The binder covers a largely hydrophobic surface on a DUF2190 domain-containing protein from Roseobacteraceae, formed by the exposed edge of a β-strand and an adjacent loop.

Target sequence: MGPLLSSISILPITVTLTGDVSAHRFVTVAGAQAGDGDAVLGVSHNDEVSGRAVAVDVIGVRDMIAGAAIAQGVEVQSDANGQPITRAAGTAAGRALTAAANPGDIVKILIK

Starting binder, a 64-residue miniprotein: GRRLIEFWNFDKDEDNLAEQVLKRIEQAIEIILEFQEENQQKENPQFEITLDPKEGIMSIWIDD

Predicted complex (target, then binder):
Amino acid sequence: MGPLLSSISILPITVTLTGDVSAHRFVTVAGAQAGDGDAVLGVSHNDEVSGRAVAVDVIGVRDMIAGAAIAQGVEVQSDANGQPITRAAGTAAGRALTAAANPGDIVKILIK
Amino acid sequence: GRRLIEFWNFDKDEDNLAEQVLKRIEQAIEIILEFQEENQQKENPQFEITLDPKEGIMSIWIDD
């Protein structure tokens, strides 16, 4: 029995999608993968296609692939691909609990 | 089995859709907590919150 130390799903909501979503990407309240700076409902559990349902963590902690370098502790926003980047002008999507030195690195995101 | 215990329809005014959804998520949490308090002696029921943005509906399901 392994603990789920890399993810904590405190409040998952099952969302019927209106657009295709890749695993571990930001999802909007409209049921689509979030674009650059979009308001975010939460983070998807898995790949899924429009019209089907996916679990979305609205409150929790999930490993995501960083869209850019991210310092530990900063607020993040969605990039154009639904991946976390350091928050600039966009809507806050969460907070980085770990750092990502480069795009493509795993970063642990607090979702709230 | 799985049964519906509450649902809500949303106003499809896109300007405040996120606010509507967040408010109902808060209400869903309260309903689930109240249900758990009333049923402490039962085995742990499974809850599921579903959101269908196209149909504008959020639902709370229980599998007991």

The binder's second strand pairs with the target backbone at Thr14 and Thr16, while its first helix rests on target Leu11, Ile13 and Val29. Structures and binding effects alike are predictions from computed interfaces, not measurements. Each mutant is made from, and compared with, the best design so far, called the reference. Edits always refer to the binder.

## Mutant 1

The p.Leu17Tyr/p.Leu51Asn change seems to hurt predicted binding. On the helix, Tyr17 still lies against target Val29 and adds a hydrogen bond to its backbone. On the strand, Asn51 preserves the backbone pairing but gives up leucine's contact with target Val15. A polar amide probably suits this hydrophobic site poorly.

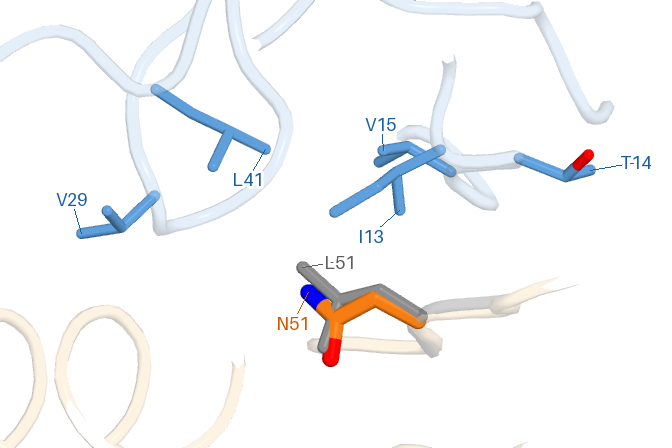
The p.Leu51Asn edit near target Ile13, Val15 and Leu41, with the old side chain gray, the new one orange and target residues blue. In every panel, a dashed line is a polar contact in that particular model; the text counts only contacts that most of the models share.

## Mutant 2

Against the target, the p.Ala18Asn/p.Leu51Phe/p.Pro53Lys form is predicted to perform far worse than the reference. No reliable binding arrangement emerges, so new contacts cannot be assessed. Previously, Ala18 touched target Val29, Leu51 met target Val15, and Pro53, just beyond the strand, sat against target Val15 and Ala30. Any of the three edits could be responsible.

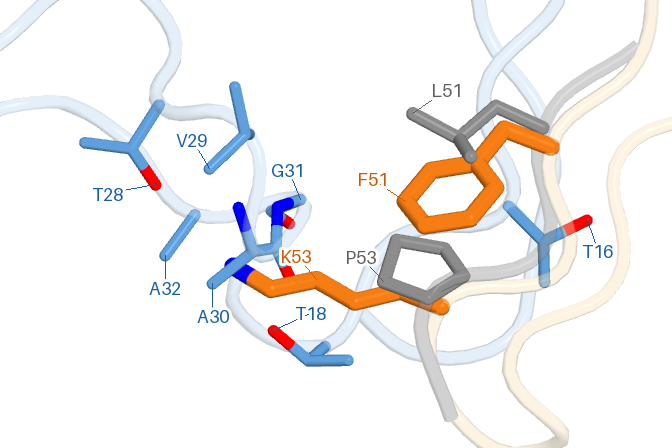
The p.Leu51Phe/p.Pro53Lys edits, overlaid on the reference pose, near target Thr16, Val29 and Ala30.

## Mutant 3

Computationally, p.Ile49Asp/p.Asp52Ile/p.Pro53Ala is likely a major setback, again with no dependable placement on the target. A carboxylate replaces the strand isoleucine that covered target Ile13, and would be costly to bury there. The edits also alter the residue lying on target Thr16 and remove the proline ring.

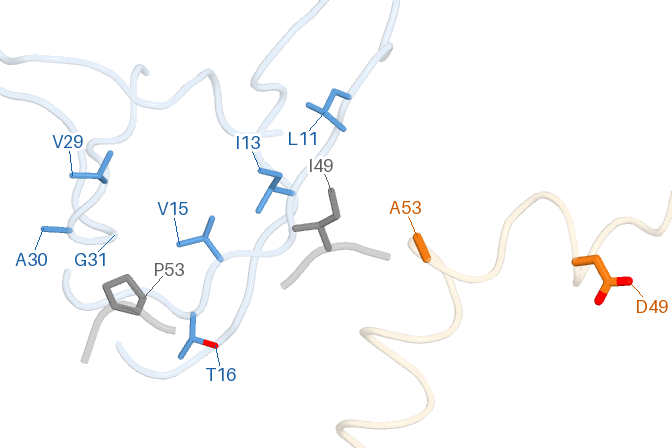
The p.Ile49Asp/p.Pro53Ala edits, overlaid on the reference pose, near target Ile13, Val15 and Ala30.

## Mutant 4

The p.Ala18Trp/p.Asp52Gln/p.Pro53Asn change seems to hurt predicted binding severely, and leaves the binder's position uncertain. Tryptophan may be too bulky where Ala18 met target Val29, and Gln52 lengthens the side chain at target Thr16. Replacement of Pro53, however, is common to all three mutants that have lost their pose.

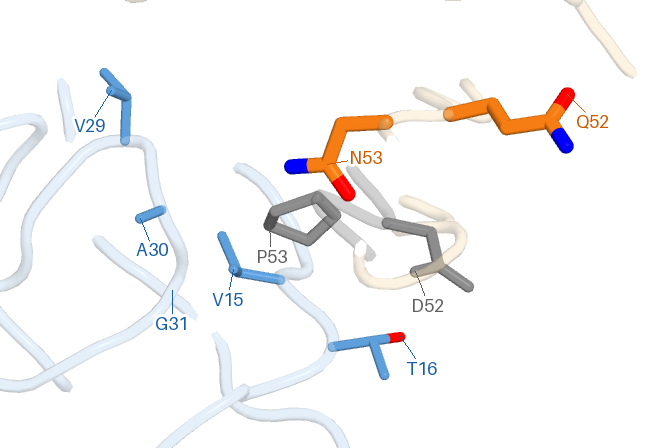
The p.Asp52Gln/p.Pro53Asn edits, overlaid on the reference pose, near target Val15, Thr16 and Ala30.

## Mutant 5

The p.Gly1Ser/p.Leu17Tyr/p.Gln41Glu form is predicted to outperform the reference, and replaces it. Positions 1 and 41 lie in loops with no lasting target contact. Tyr17 again combines a ring against target Val29 with a hydrogen bond to its backbone, which leucine's side chain cannot make, although Ala18 loses touch with that valine. Tyrosine is the likeliest source of the gain, which points to Asn51 as the liability in mutant 1.

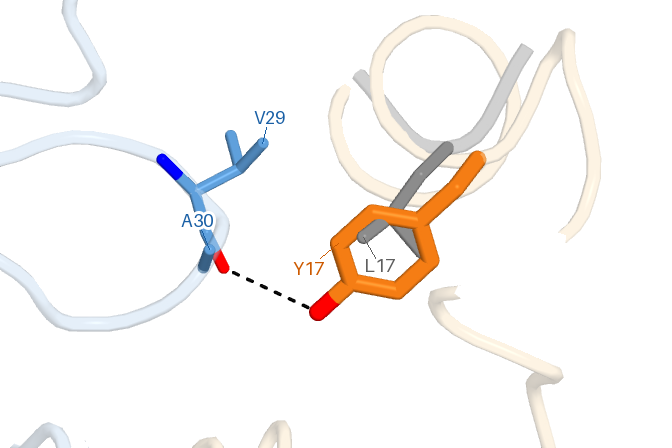
The p.Leu17Tyr edit beside target Val29 and Ala30.

## Mutant 6

In the model, p.Ile25Leu/p.Glu48Arg is likely a setback. Helix residue 25 shifts from target Ile13 to target Val58. On the strand, Glu48 lay against target Thr14 and hydrogen-bonded to it, whereas Arg48 only grazes it. Either the altered hydrophobic fit or the missing hydrogen-bond acceptor could explain the decline.

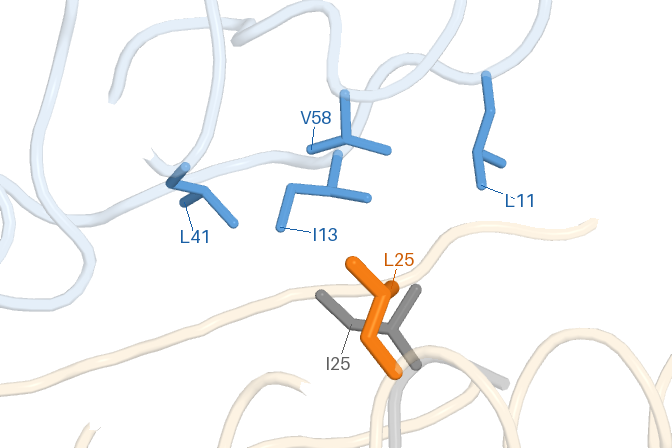
The p.Ile25Leu edit among target Leu11, Ile13, Leu41 and Val58.

## Mutant 7

The p.Leu22Tyr/p.Gln40Pro change seems to help predicted binding, and this mutant becomes the reference. On the helix, Leu22 only brushed target Leu41, but Tyr22 rests on target Val29 and hydrogen-bonds to the backbone of target Val40. Binder Thr50 meanwhile loses contact with target Thr14. Tyrosine's reach and hydroxyl plausibly supply the benefit, though Pro40, in a loop clear of the target, could act indirectly.

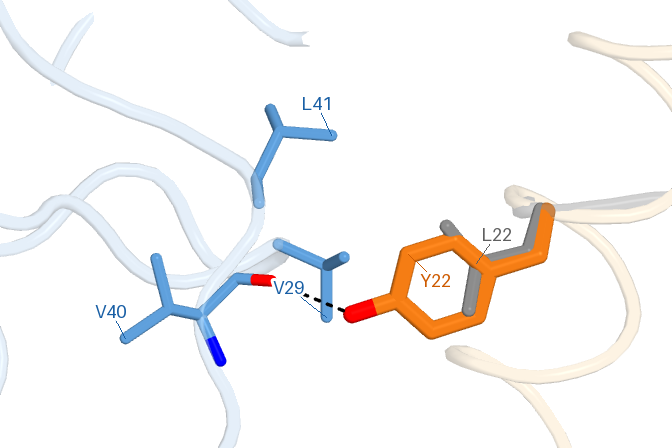
The p.Leu22Tyr edit beside target Val29, Val40 and Leu41.

## Mutant 8

Against the target, the p.Lys12Ser/p.Asp52Glu/p.Pro53Ile form is expected to fare much worse than the reference. Loop position 12 remains unengaged. Ile53 retains proline's partners, target Val15 and Ala30, and adds target Thr18, but Glu52 scarcely reaches target Thr16 and binder Val21 leaves target Val29. Hydrophobic contact alone may not replace proline, whose ring also restrains the backbone.

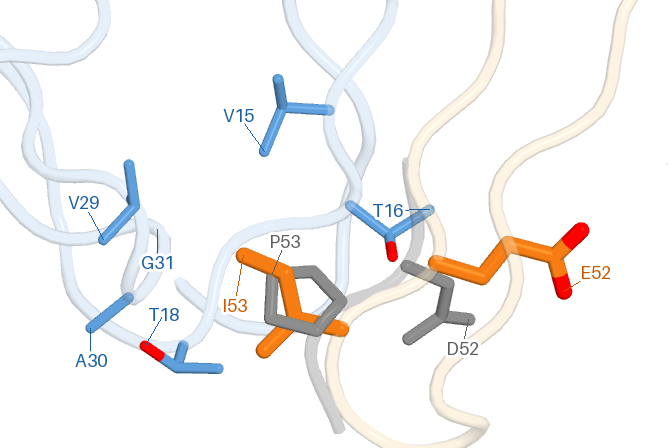
The p.Asp52Glu/p.Pro53Ile edits near target Val15, Thr16, Thr18 and Ala30.

## Mutant 9

By prediction, p.Lys12Tyr/p.Ile49Ser/p.Lys54Glu is likely a large step backward. Two loop residues gain contact, Tyr12 with target Ala30 and Glu54 with target Thr18. Ser49 still touches target Ile13 and pairs with target Thr14, but binder Glu48 loses its hydrogen bond to that threonine. Small, polar serine probably covers Ile13 too poorly for the peripheral gains to compensate.

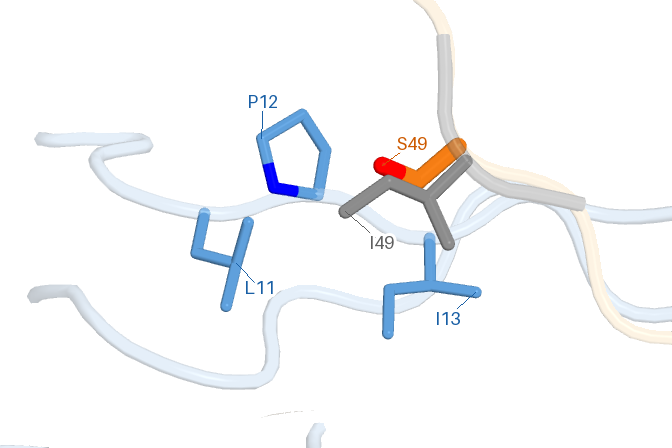
The p.Ile49Ser edit near target Leu11, Pro12 and Ile13.

## Mutant 10

The p.Tyr22Glu/p.Asp52Lys/p.Lys54Ala change seems to do little to predicted binding, and the reference stands. Glu22 forfeits tyrosine's contacts with target Val29 and Val40. Lys52 lies on target Thr16 as aspartate did, Ala54 remains marginal at target Thr18, and binder Thr50 regains target Thr14. Gains along the strand may offset the lost tyrosine, and position 52 evidently need not be acidic.

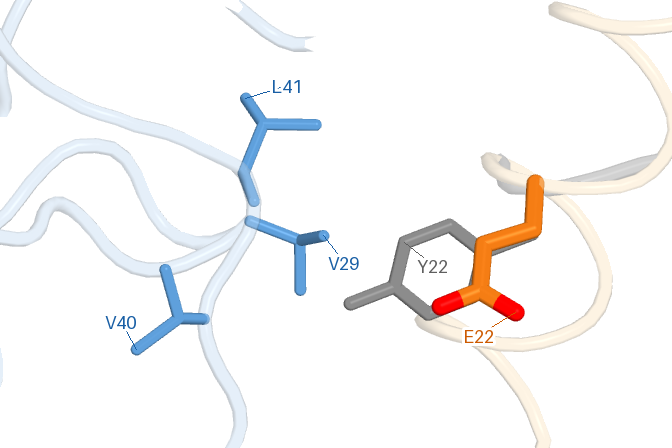
The p.Tyr22Glu edit near target Val29, Val40 and Leu41.

## Mutant 11

The p.Leu33Lys/p.Leu51Phe/p.Trp61Phe form is predicted to perform better than the reference, and is carried forward. Positions 33, on the helix, and 61, on the third strand, have no stable target contact before or after. Phe51 makes the same backbone bonds to target Thr14 and Thr16 as leucine, and binder Ala18 returns to target Val29. These contacts hardly explain the gain, which may reflect better packing within the binder. Phenylalanine is at least tolerated, so it probably does not account for mutant 2 by itself.

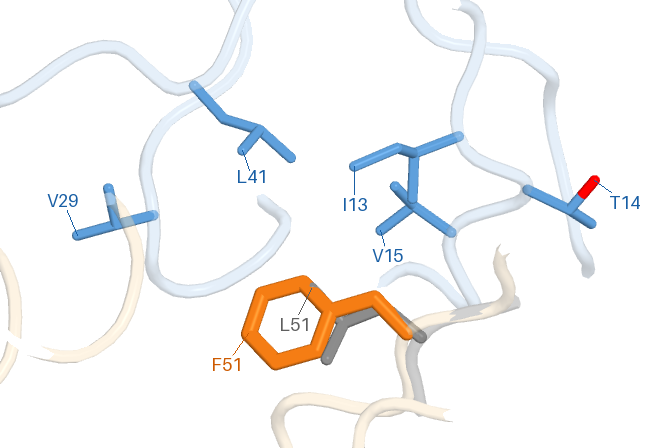
The p.Leu51Phe edit near target Ile13, Val15, Val29 and Leu41.

## Mutant 12

Computationally, p.Tyr17Asn/p.Pro53Lys is likely a severe setback, with no trustworthy pose. Asparagine lacks the ring and reach with which Tyr17 engaged target Val29, while lysine puts a flexible, charged chain where proline met target Val15 and Ala30. Both edits plausibly loosen the hold on the same target loop.

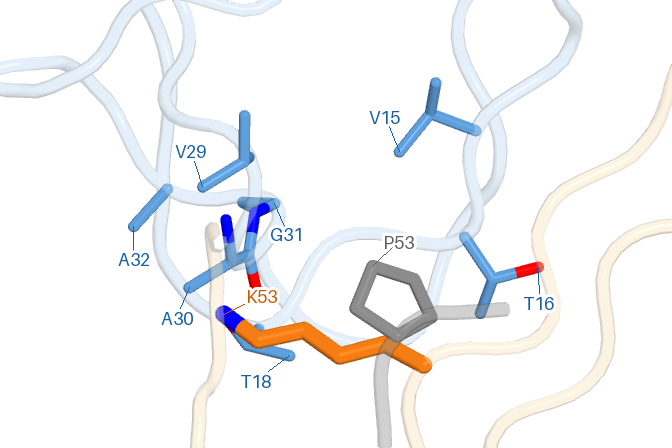
The p.Pro53Lys edit, overlaid on the reference pose, near target Val15, Val29 and Ala30.

## Mutant 13

The p.Asn16Ser/p.Tyr22Glu/p.Ser59Met change seems to weaken predicted binding. Loop position 16 and strand position 59 stay clear of the target. Glu22 again abandons target Val29 and Val40, and binder Ala18 slips off Val29, although binder Phe51 gains target Val15. This supports a useful role for Tyr22, with its loss perhaps masked in mutant 10.

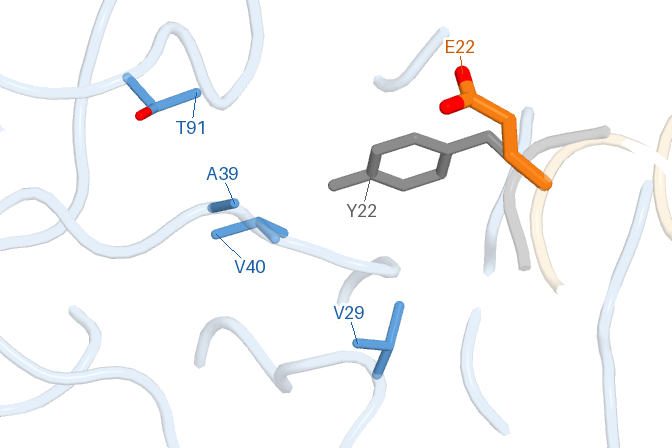
The p.Tyr22Glu edit near target Val29, Ala39, Val40 and Thr91.

## Mutant 14

Against the target, the p.Ile25Glu/p.Phe51Ile/p.Asp52Gln form is modelled as far inferior to the reference. Glu25 keeps target Val58 and forms a salt bridge with target Lys112, but lets go of target Ile13. Ile51 picks up Ile13 and preserves the strand pairing, while Gln52 largely withdraws from target Thr16. The salt bridge may not repay the cost of placing a charge among hydrophobic residues.

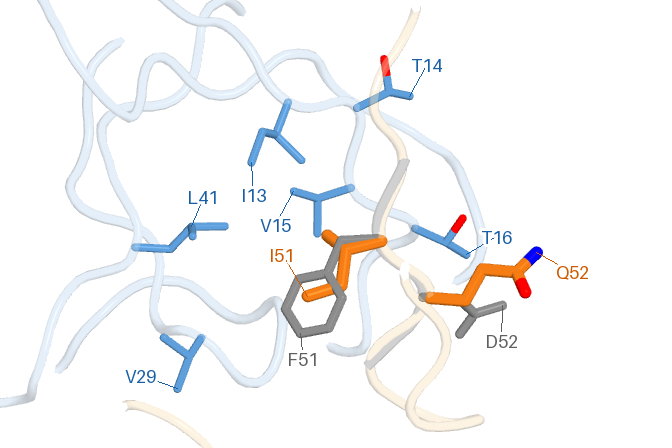
The p.Phe51Ile/p.Asp52Gln edits near target Ile13, Val15 and Thr16.

## Mutant 15

In the model, p.Val21Leu/p.Ile25Ala/p.Pro53Ala is likely a major loss. On the helix, Leu21 maintains the contact with target Val29, but Ala25 only skims target Leu11 and Ile13, where isoleucine covered Ile13 and Val58. Ala53 gains a backbone hydrogen bond to target Thr16, which proline cannot donate, yet leaves target Val15 and Ala30. Lost hydrophobic contact at both sites probably outweighs that bond.

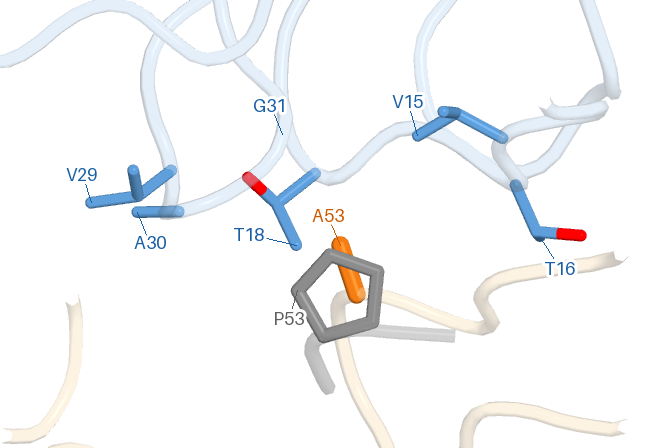
The p.Pro53Ala edit near target Val15, Thr16 and Ala30.

## Mutant 16

The p.Ile29Val/p.Ile49Val/p.Phe51Ala change seems to hurt predicted binding greatly. On the binder's helix, Val29 makes only glancing contact with target Leu11, which isoleucine covered. Val49 still meets target Ile13 and the strand pairing survives, but binder Tyr17 loses its hydrogen bond. All three side chains shrink, probably leaving the interface underfilled.

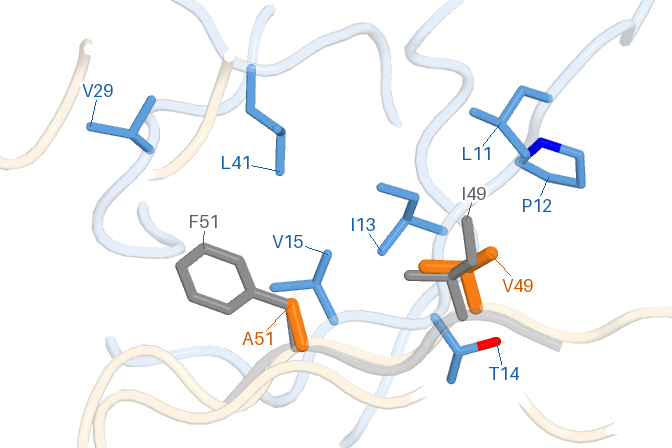
The p.Ile49Val/p.Phe51Ala edits near target Leu11, Ile13 and Val15.

## What the predictions favor

The best design is mutant 11, which is predicted to bind far better than the start and has a confidently modelled interface. It carries p.Gly1Ser/p.Leu17Tyr/p.Leu22Tyr/p.Leu33Lys/p.Gln40Pro/p.Gln41Glu/p.Leu51Phe/p.Trp61Phe.

Final binder: SRRLIEFWNFDKDEDNYAEQVYKRIEQAIEIIKEFQEENPEKENPQFEITFDPKEGIMSIFIDD

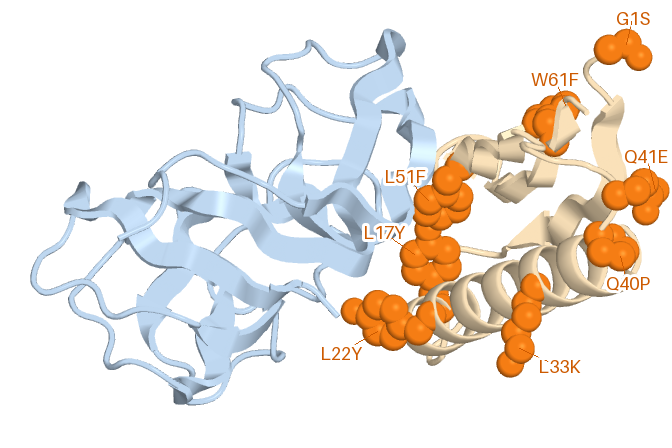
The final complex, with the target pale blue, the binder pale orange and side chains that differ from the start as orange spheres.

Since every mutant combines edits, individual preferences remain inferences. The predictions favor a binder strand paired with target Thr14 and Thr16, carrying isoleucine at 49 over target Ile13, phenylalanine or leucine at 51, and proline at 53 against target Val15 and Ala30. Every mutant lacking that proline fares far worse. Glu48 supplies a hydrogen bond to target Thr14, while position 52 appears to accept aspartate or lysine.

On the binder's helix, the predictions favor isoleucines at 25 and 29 to cover target Leu11, Ile13 and Val58, with compact Ala18 and Val21 against target Val29. Tyrosines at 17 and 22 flank that valine and hydrogen-bond to the target backbone. The changes to avoid are replacing Pro53 and putting smaller or polar side chains at the hydrophobic positions 25, 49 and 51, even when the strand pairing survives or a new polar contact appears.